The target was the bacterial medium/long-chain acyl-CoA thioesterase YigI.

Target sequence: MSDLGRRVLAAQPFSDLLGAELTVFEPGRAELRLPLRPQLRQQFGVAHGGVLSYLADNTLTFAGGSVLGPSVLTSEYKISYLEPAVGDVLIARGSVLHVGRRQAVCRCHIFDVKDERETLCATAMGTIRAVSEPATANTSDGDTPAGDTPE

Starting minibinder sequence: NYEEDLEKFFDEADKLIEKYINDEEKFLKALDELSEKYLKEVEKRYRPETVEFFRMRLEYLRKNQ

Structure prediction before any mutation:
Amino acid sequence: MSDLGRRVLAAQPFSDLLGAELTVFEPGRAELRLPLRPQLRQQFGVAHGGVLSYLADNTLTFAGGSVLGPSVLTSEYKISYLEPAVGDVLIARGSVLHVGRRQAVCRCHIFDVKDERETLCATAMGTIRAVSEPATANTSDGDTPAGDTPE
Amino acid sequence: NYEEDLEKFFDEADKLIEKYINDEEKFLKALDELSEKYLKEVEKRYRPETVEFFRMRLEYLRKNQ
Repeated sequence: MSDLGRRVLAAQPFSDLLGAELTVFEPGRAELRLPLRPQLRQQFGVAHGGVLSYLADNTLTFAGGSVLGPSVLTSEYKISYLEPAVGDVLIARGSVLHVGRRQAVCRCHIFDVKDERETLCATAMGTIRAVSEPATANTSDGDTPAGDTPE
Repeated sequence: NYEEDLEKFFDEADKLIEKYINDEEKFLKALDELSEKYLKEVEKRYRPETVEFFRMRLEYLRKNQ
């Protein structure tokens, strides 16, 4: 895996706060890994729905950025929470389903890992859009790495 | 801007699809030549990070043709 995706992720303060790791970043595919620390769990000990939503959003954005470029925004996504996540690690696997000139439709499956067993705990689909990036003649800070565009 | 440059690339790539619809080998050769031309222009105009993303886009296009 190239350093490009790791540099993009490292520039995201919220991803750093949560402890997310980029384990795959290649044309049309991205994968994030997130250890489930106690702070990421809701009051009954399962992964917080907001953590799952973050993971889906960022994984969809990385997948879309891998084919659209560094300056992307999530237009929309839907997440379905399928099973409680009670394991030790979440693995989010993102892929591009369709790429147009300025948008990509992406899918993300999130797996709960416990005792080396993966259970599908959430699934998401969304649309990632490219936004304009000016040529380097300006002093603009406008290069936005794929996967870190704020919503 | 980058999105406009990418649009120009795909406009030309679509013309190659039409021109070589019955000859995949000539299409892929022409696509590789077009890709190299645009890669050189993108390298001149954009930050190294943006160039890396453009290479990923070209790789994806090549694999899915």

All structures and binding effects described here were computed rather than measured.

## Candidate 1: Tyr46Arg

Tyr46Arg replaced a binder loop residue that rested against the target's Pro134 and Ala135. Once it was in the sequence, predicted affinity was essentially unchanged, and the starting design was retained. The arginine formed a salt bridge with target Asp141, but the binder shifted and lost two backbone hydrogen bonds, so gains and losses may have cancelled.

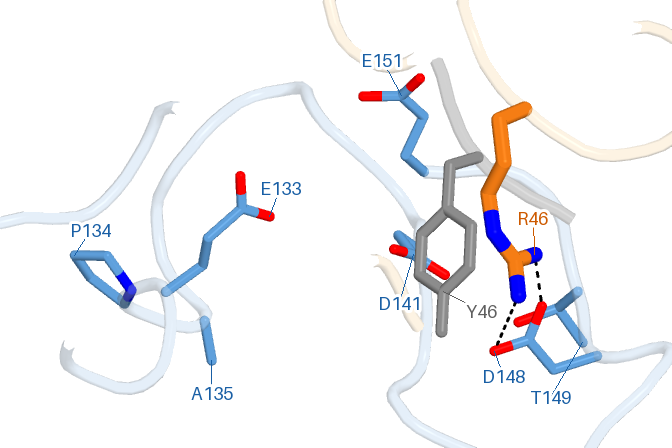
Tyr46Arg, with the old side chain in gray, the new one in orange and target residues, including Pro134, Ala135 and Asp141, in blue. In every panel, a dashed line is a polar contact in that particular model; the text goes by what most predictions agree on, which may be fewer bonds.

## Candidate 2: Glu3Lys and Tyr60Phe

Glu3Lys changed a helix 1 residue that grazed target Arg102 and Ala130 through Ser132. Tyr60Phe removed the hydroxyl from a helix 3 ring lying against target Pro27, Gly28, Val67 and Val99. Carrying both, the binder was predicted to bind worse than the best design so far, and neither was kept. Phe60 preserved the ring's contacts, while Lys3 put a positive charge near target Arg102. Repulsion was a plausible cause, although neither replacement was tested alone.

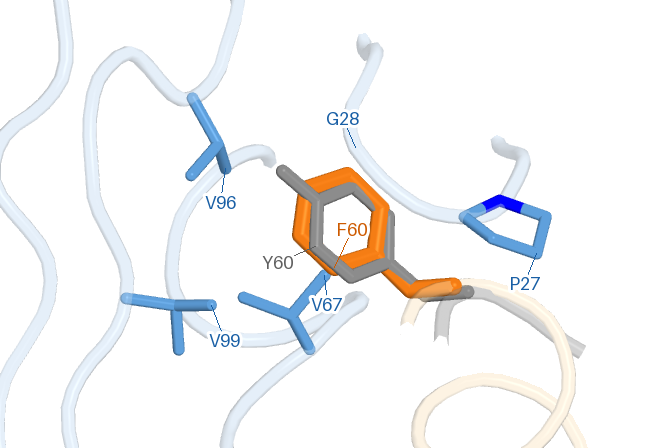
Tyr60Phe among target Pro27, Gly28, Val67, Val96 and Val99.

## Candidate 3: Glu7Asp

Glu7Asp shortened a helix 1 side chain that formed salt bridges with target Arg101 and Arg102. Introducing it improved predicted binding, and it was carried forward. Asp7 kept both bridges. A shorter acid may lose less freedom on pairing, but no new contact explained the gain.

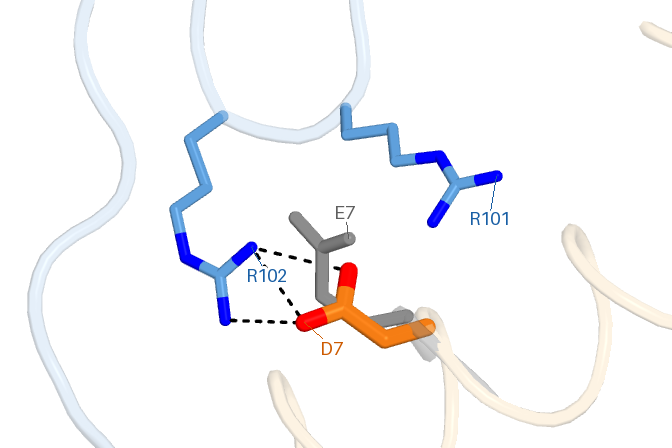
Glu7Asp beside target Arg101 and Arg102.

## Candidate 4: Phe10Tyr and Met56Thr

Phe10Tyr altered a helix 1 ring touching target Arg101, and Met56Thr a helix 3 side chain spanning target Phe25, Glu26, Pro27 and Ser66. With both in place, predicted affinity was far lower, and the pair was dropped. The binder could not be placed reliably. Short, branched threonine lacks methionine's reach and suits helices less well, but the added hydroxyl at position 10 could also have been responsible.

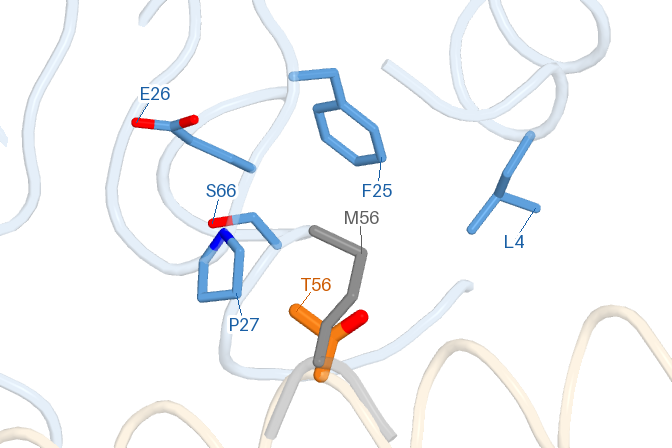
Met56Thr laid onto the earlier pose, near target Phe25, Glu26, Pro27 and Ser66.

## Candidate 5: Glu3Tyr

Glu3Tyr replaced a glutamate that now touched target Ser132 and hydrogen-bonded to the backbone of target Glu133. Carrying it, the binder was predicted to bind better than the best design so far, so Tyr3 joined Asp7. The tyrosine hydrogen-bonded to the target's Leu68 backbone and lay against its Arg102, Ala130 and Glu133. Either these contacts or the removal of a long acid from near Glu133 might have helped.

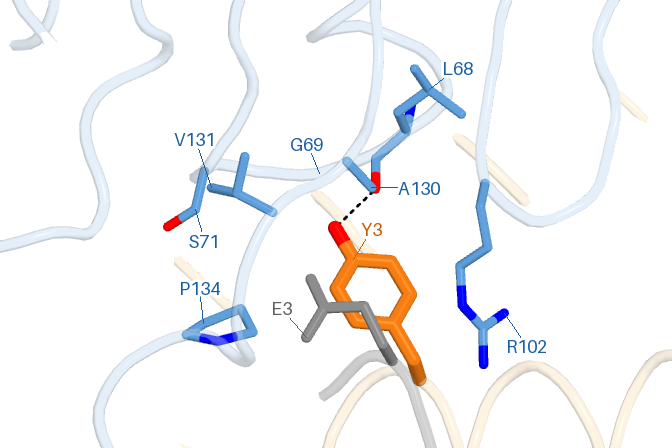
Glu3Tyr with target residues including Leu68, Arg102 and Ala130.

## Candidate 6: Lys63Arg

Lys63Arg exchanged basic residues near the end of helix 3, where the lysine had no lasting target contact. Introducing it brought no real shift in predicted binding, so lysine stayed. The arginine only brushed target Pro27, probably too lightly to matter.

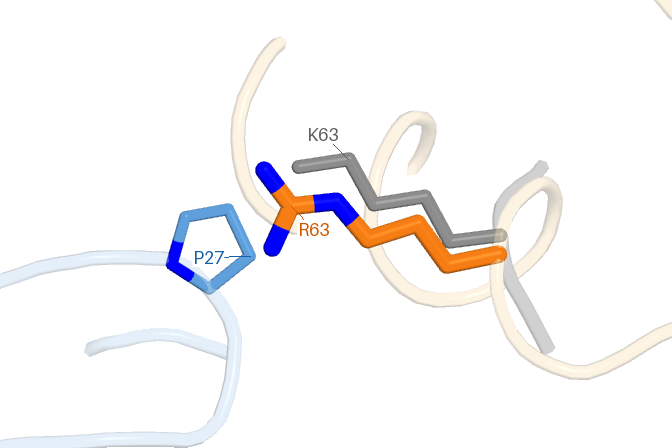
Lys63Arg near target Pro27.

## Candidate 7: Arg57Tyr

Arg57Tyr replaced a helix 3 arginine that leaned on target Val67 and Val99 and hydrogen-bonded to the Val67 backbone. Once tyrosine was in the sequence, computed affinity was much lower, and Arg57 was retained. No dependable binding arrangement emerged. A rigid ring presumably could not copy arginine's way of lying along the valines while reaching the backbone.

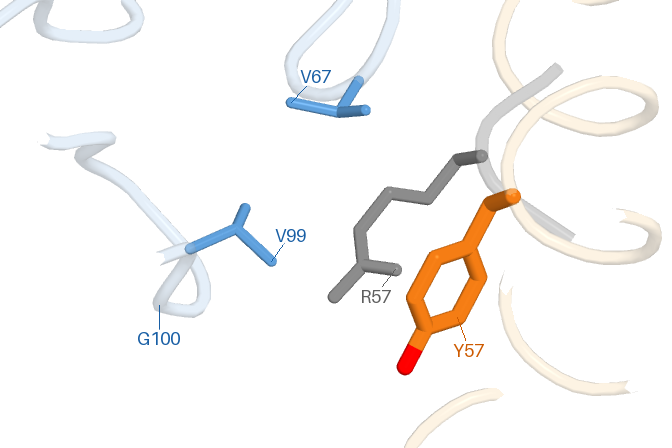
Arg57Tyr laid onto the earlier pose, beside target Val67, Val99 and Gly100.

## Candidate 8: Tyr2Asn

Tyr2Asn removed a ring at the start of helix 1 that covered target Gly69, Pro70 and Pro134. With asparagine there, the binder was expected to bind far worse than the best design so far, and the replacement was discarded. Asn2 reached only Pro134, and binder Tyr3 lost its hydrogen bond to target Leu68. The ring may therefore have both supplied packing and steadied its neighbor.

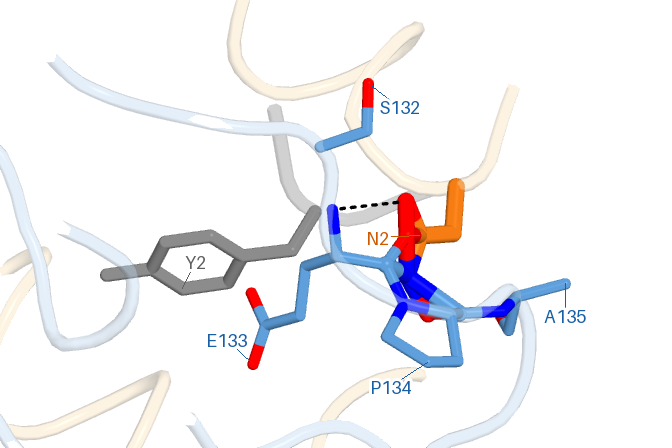
Tyr2Asn near target Ser132 through Ala135, with the old binder laid onto the new pose.

## Candidate 9: Tyr2Asn and Tyr3Glu

Tyr2Asn returned with Tyr3Glu, removing both the ring on target Gly69, Pro70 and Pro134 and the one bonded to target Leu68. Introducing the pair caused a steep decline in predicted binding, so both tyrosines stayed. The binder shifted, Asn2 held no stable contact, and Glu3 sat near the like charge of target Glu133. Repulsion may have contributed, though Tyr2Asn alone had already produced a large loss.

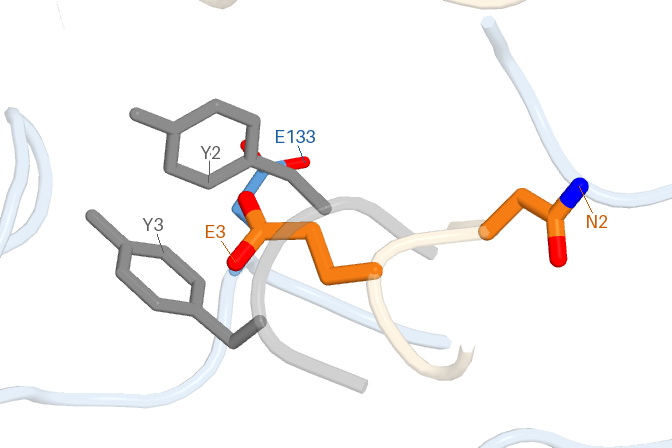
Tyr3Glu and Tyr2Asn near target Glu133, with the old binder laid onto the new pose.

## Candidate 10: Glu49Asp and Leu61Phe

Glu49Asp and Leu61Phe both lay in helix 3, where Glu49 touched target Leu4 and Leu61 had no regular target partner. Once both were present, predicted affinity was higher, and both were carried forward. Asp49 stayed against Leu4 and added a salt bridge to target Arg7, while Phe61 made no lasting target contact. The bridge offered a likely explanation, but the two replacements were never separated.

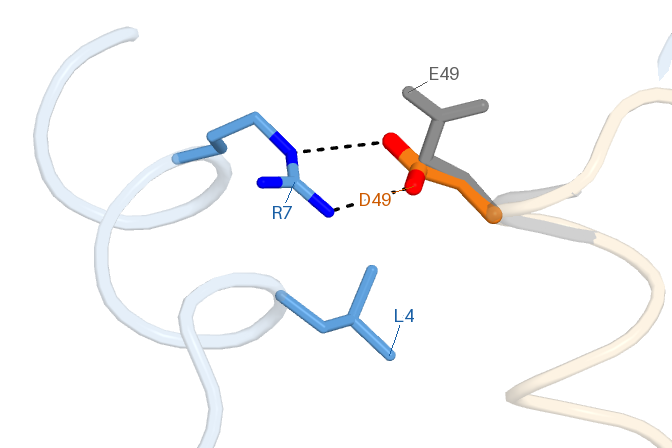
Glu49Asp beside target Leu4 and Arg7.

## Candidate 11: Tyr46Arg and Phe53Tyr

Tyr46Arg, at a loop position now without stable target contacts, was paired with Phe53Tyr, on a helix 3 ring nestled against target Leu4, Phe25, Gly69 and Pro70. Carrying both, the binder was predicted to bind far worse than the best design so far, and neither was adopted. With no reliable pose, the cause was uncertain. A hydroxyl may have been unwelcome in that nonpolar patch, or the arginine may have been enough.

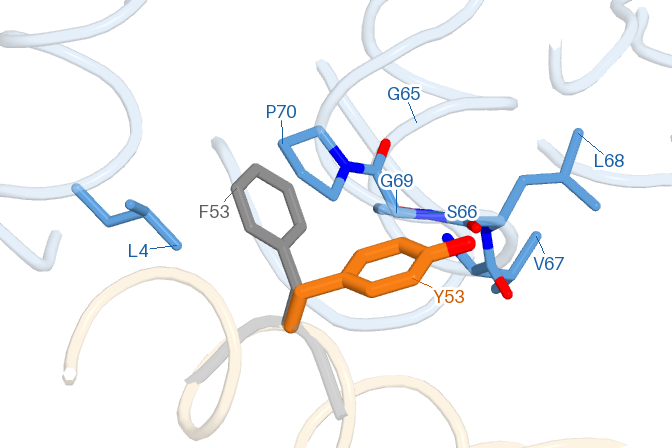
Phe53Tyr laid onto the earlier pose, near target Leu4 and Gly65 through Pro70.

## Candidate 12: Pro48Ala

Pro48Ala changed a residue at the start of helix 3 that had no persistent target contact. Introducing it left predicted binding about where it was, and proline remained. Alanine found no target partner either, which likely explained the tolerance.

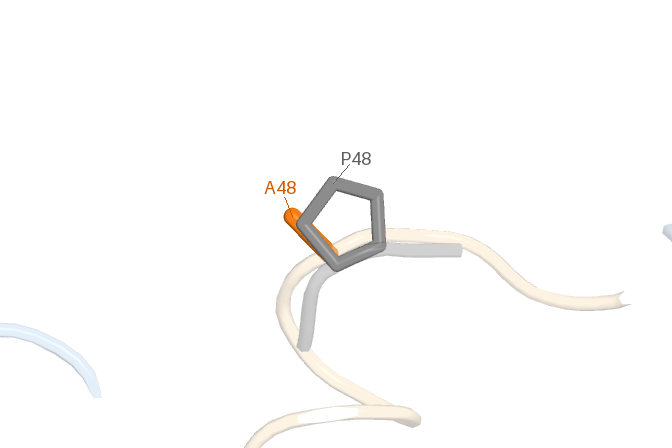
Pro48Ala, with no target residue near enough to be drawn.

## Candidate 13: Tyr46Arg

Tyr46Arg was next tried alone, with the loop tyrosine still lacking a steady target partner. Once it was in the sequence, modelled affinity was far lower, and Tyr46 stayed. As in candidate 1, the arginine paired with target Asp141 and the binder moved. The contacts did not explain the different outcomes, but the intervening replacements may have made that movement more costly.

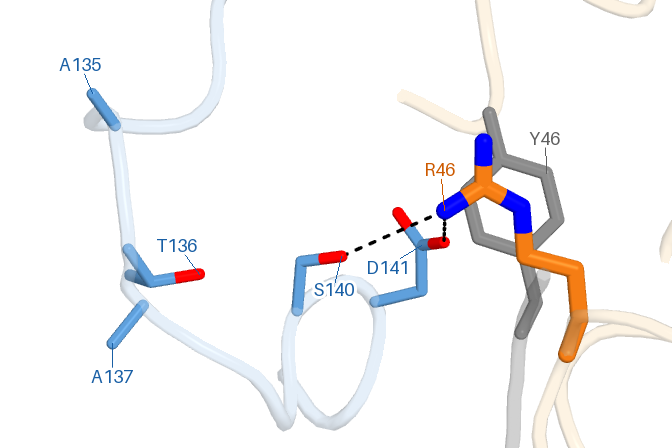
Tyr46Arg with target Ala135, Thr136, Ala137, Ser140 and Asp141.

## Candidate 14: Lys63Arg

Lys63Arg was repeated on the updated design, where the lysine still did not engage the target consistently. Carrying it, the binder was expected to bind much like the best design so far, which was retained. Arg63 again merely skimmed target Pro27, suggesting a peripheral position.

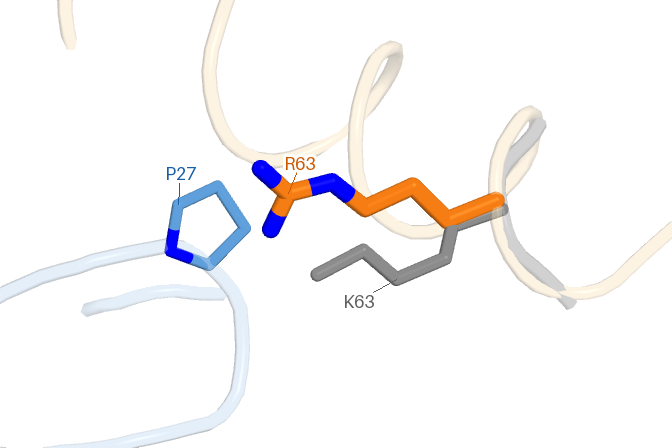
Lys63Arg beside target Pro27.

## Candidate 15: Tyr3Asp

Tyr3Asp removed the ring that hydrogen-bonded to target Leu68 and rested on target Arg102 and Ala130. Introducing it produced no clear shift in predicted binding, and Tyr3 was kept. Asp3 touched only Arg102, so the ring and its hydrogen bond appeared dispensable. A short acid may have suited that arginine while staying farther from target Glu133 than glutamate had.

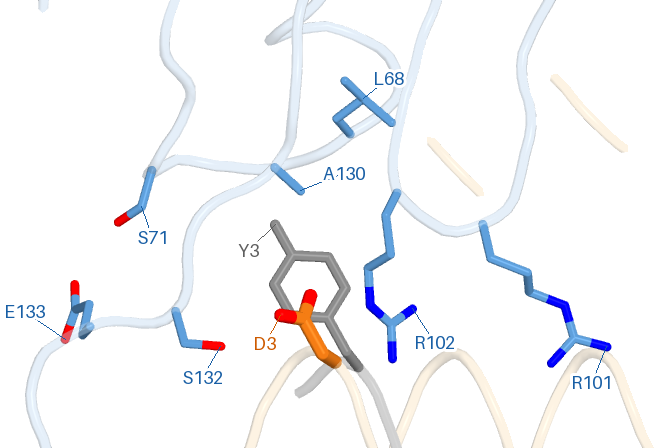
Tyr3Asp with target residues including Leu68, Arg102, Ala130 and Glu133.

## Candidate 16: Leu28Tyr and Phe53Tyr

Leu28Tyr changed a helix 2 residue with no sustained target contact, while Phe53Tyr again altered the ring on target Leu4, Phe25, Gly69 and Pro70. With both in the sequence, predicted affinity was far lower, and both were dropped. Tyr53 kept those contacts and added target Gly65, but formed no hydrogen bond with the target. Burying an unpaired hydroxyl may have been costly, although Tyr28, still off the interface, could have disturbed the binder's fold.

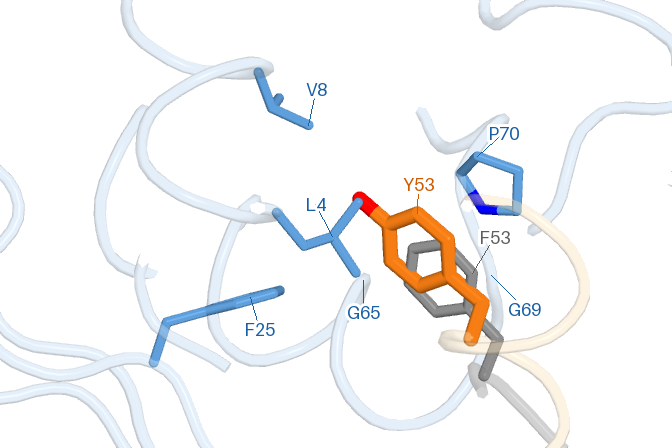
Phe53Tyr among target Leu4, Val8, Phe25, Gly65, Gly69 and Pro70.

## The final design and its lessons

Candidate 10 was the best overall. It carried Glu3Tyr, Glu7Asp, Glu49Asp and Leu61Phe, and was predicted to bind far better than the starting design, with a confidently modelled interface.

Final sequence: NYYEDLDKFFDEADKLIEKYINDEEKFLKALDELSEKYLKEVEKRYRPDTVEFFRMRLEYFRKNQ

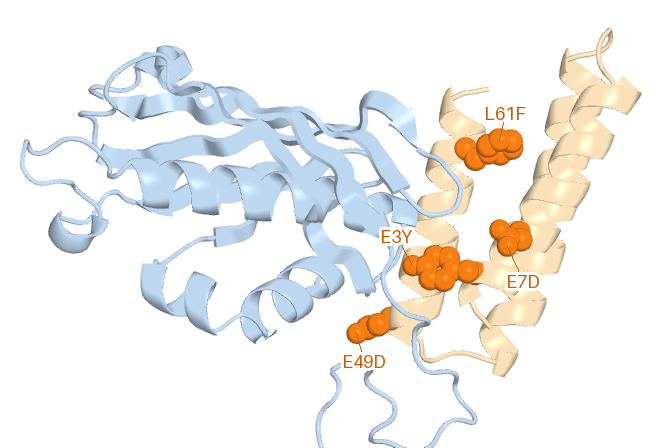
The final complex, with the target in pale blue, the binder in pale orange and the replaced side chains as orange spheres.

On binder helix 1, the predictions favored acids at positions 7, 11 and 14 facing target Arg101, with aspartate preferred at 7, where it also reached target Arg102. They favored tyrosine at position 2, while position 3 accepted tyrosine or aspartate.

On helix 3, they favored large side chains, Phe53, Met56 and Tyr60, over the target's nonpolar Leu4, Phe25, Pro27, Val67 and Val99. Arg57 supplied a hydrogen bond to the target backbone, and Asp49, tested only alongside Phe61, paired with target Arg7.

The predictions argued against Asn2, Tyr57 and, in the improved binder, Arg46, despite its salt bridge. Lys3, Tyr10, Tyr28, Tyr53, Thr56 and Phe60 appeared only in unfavorable pairs, so each deserved caution rather than individual blame.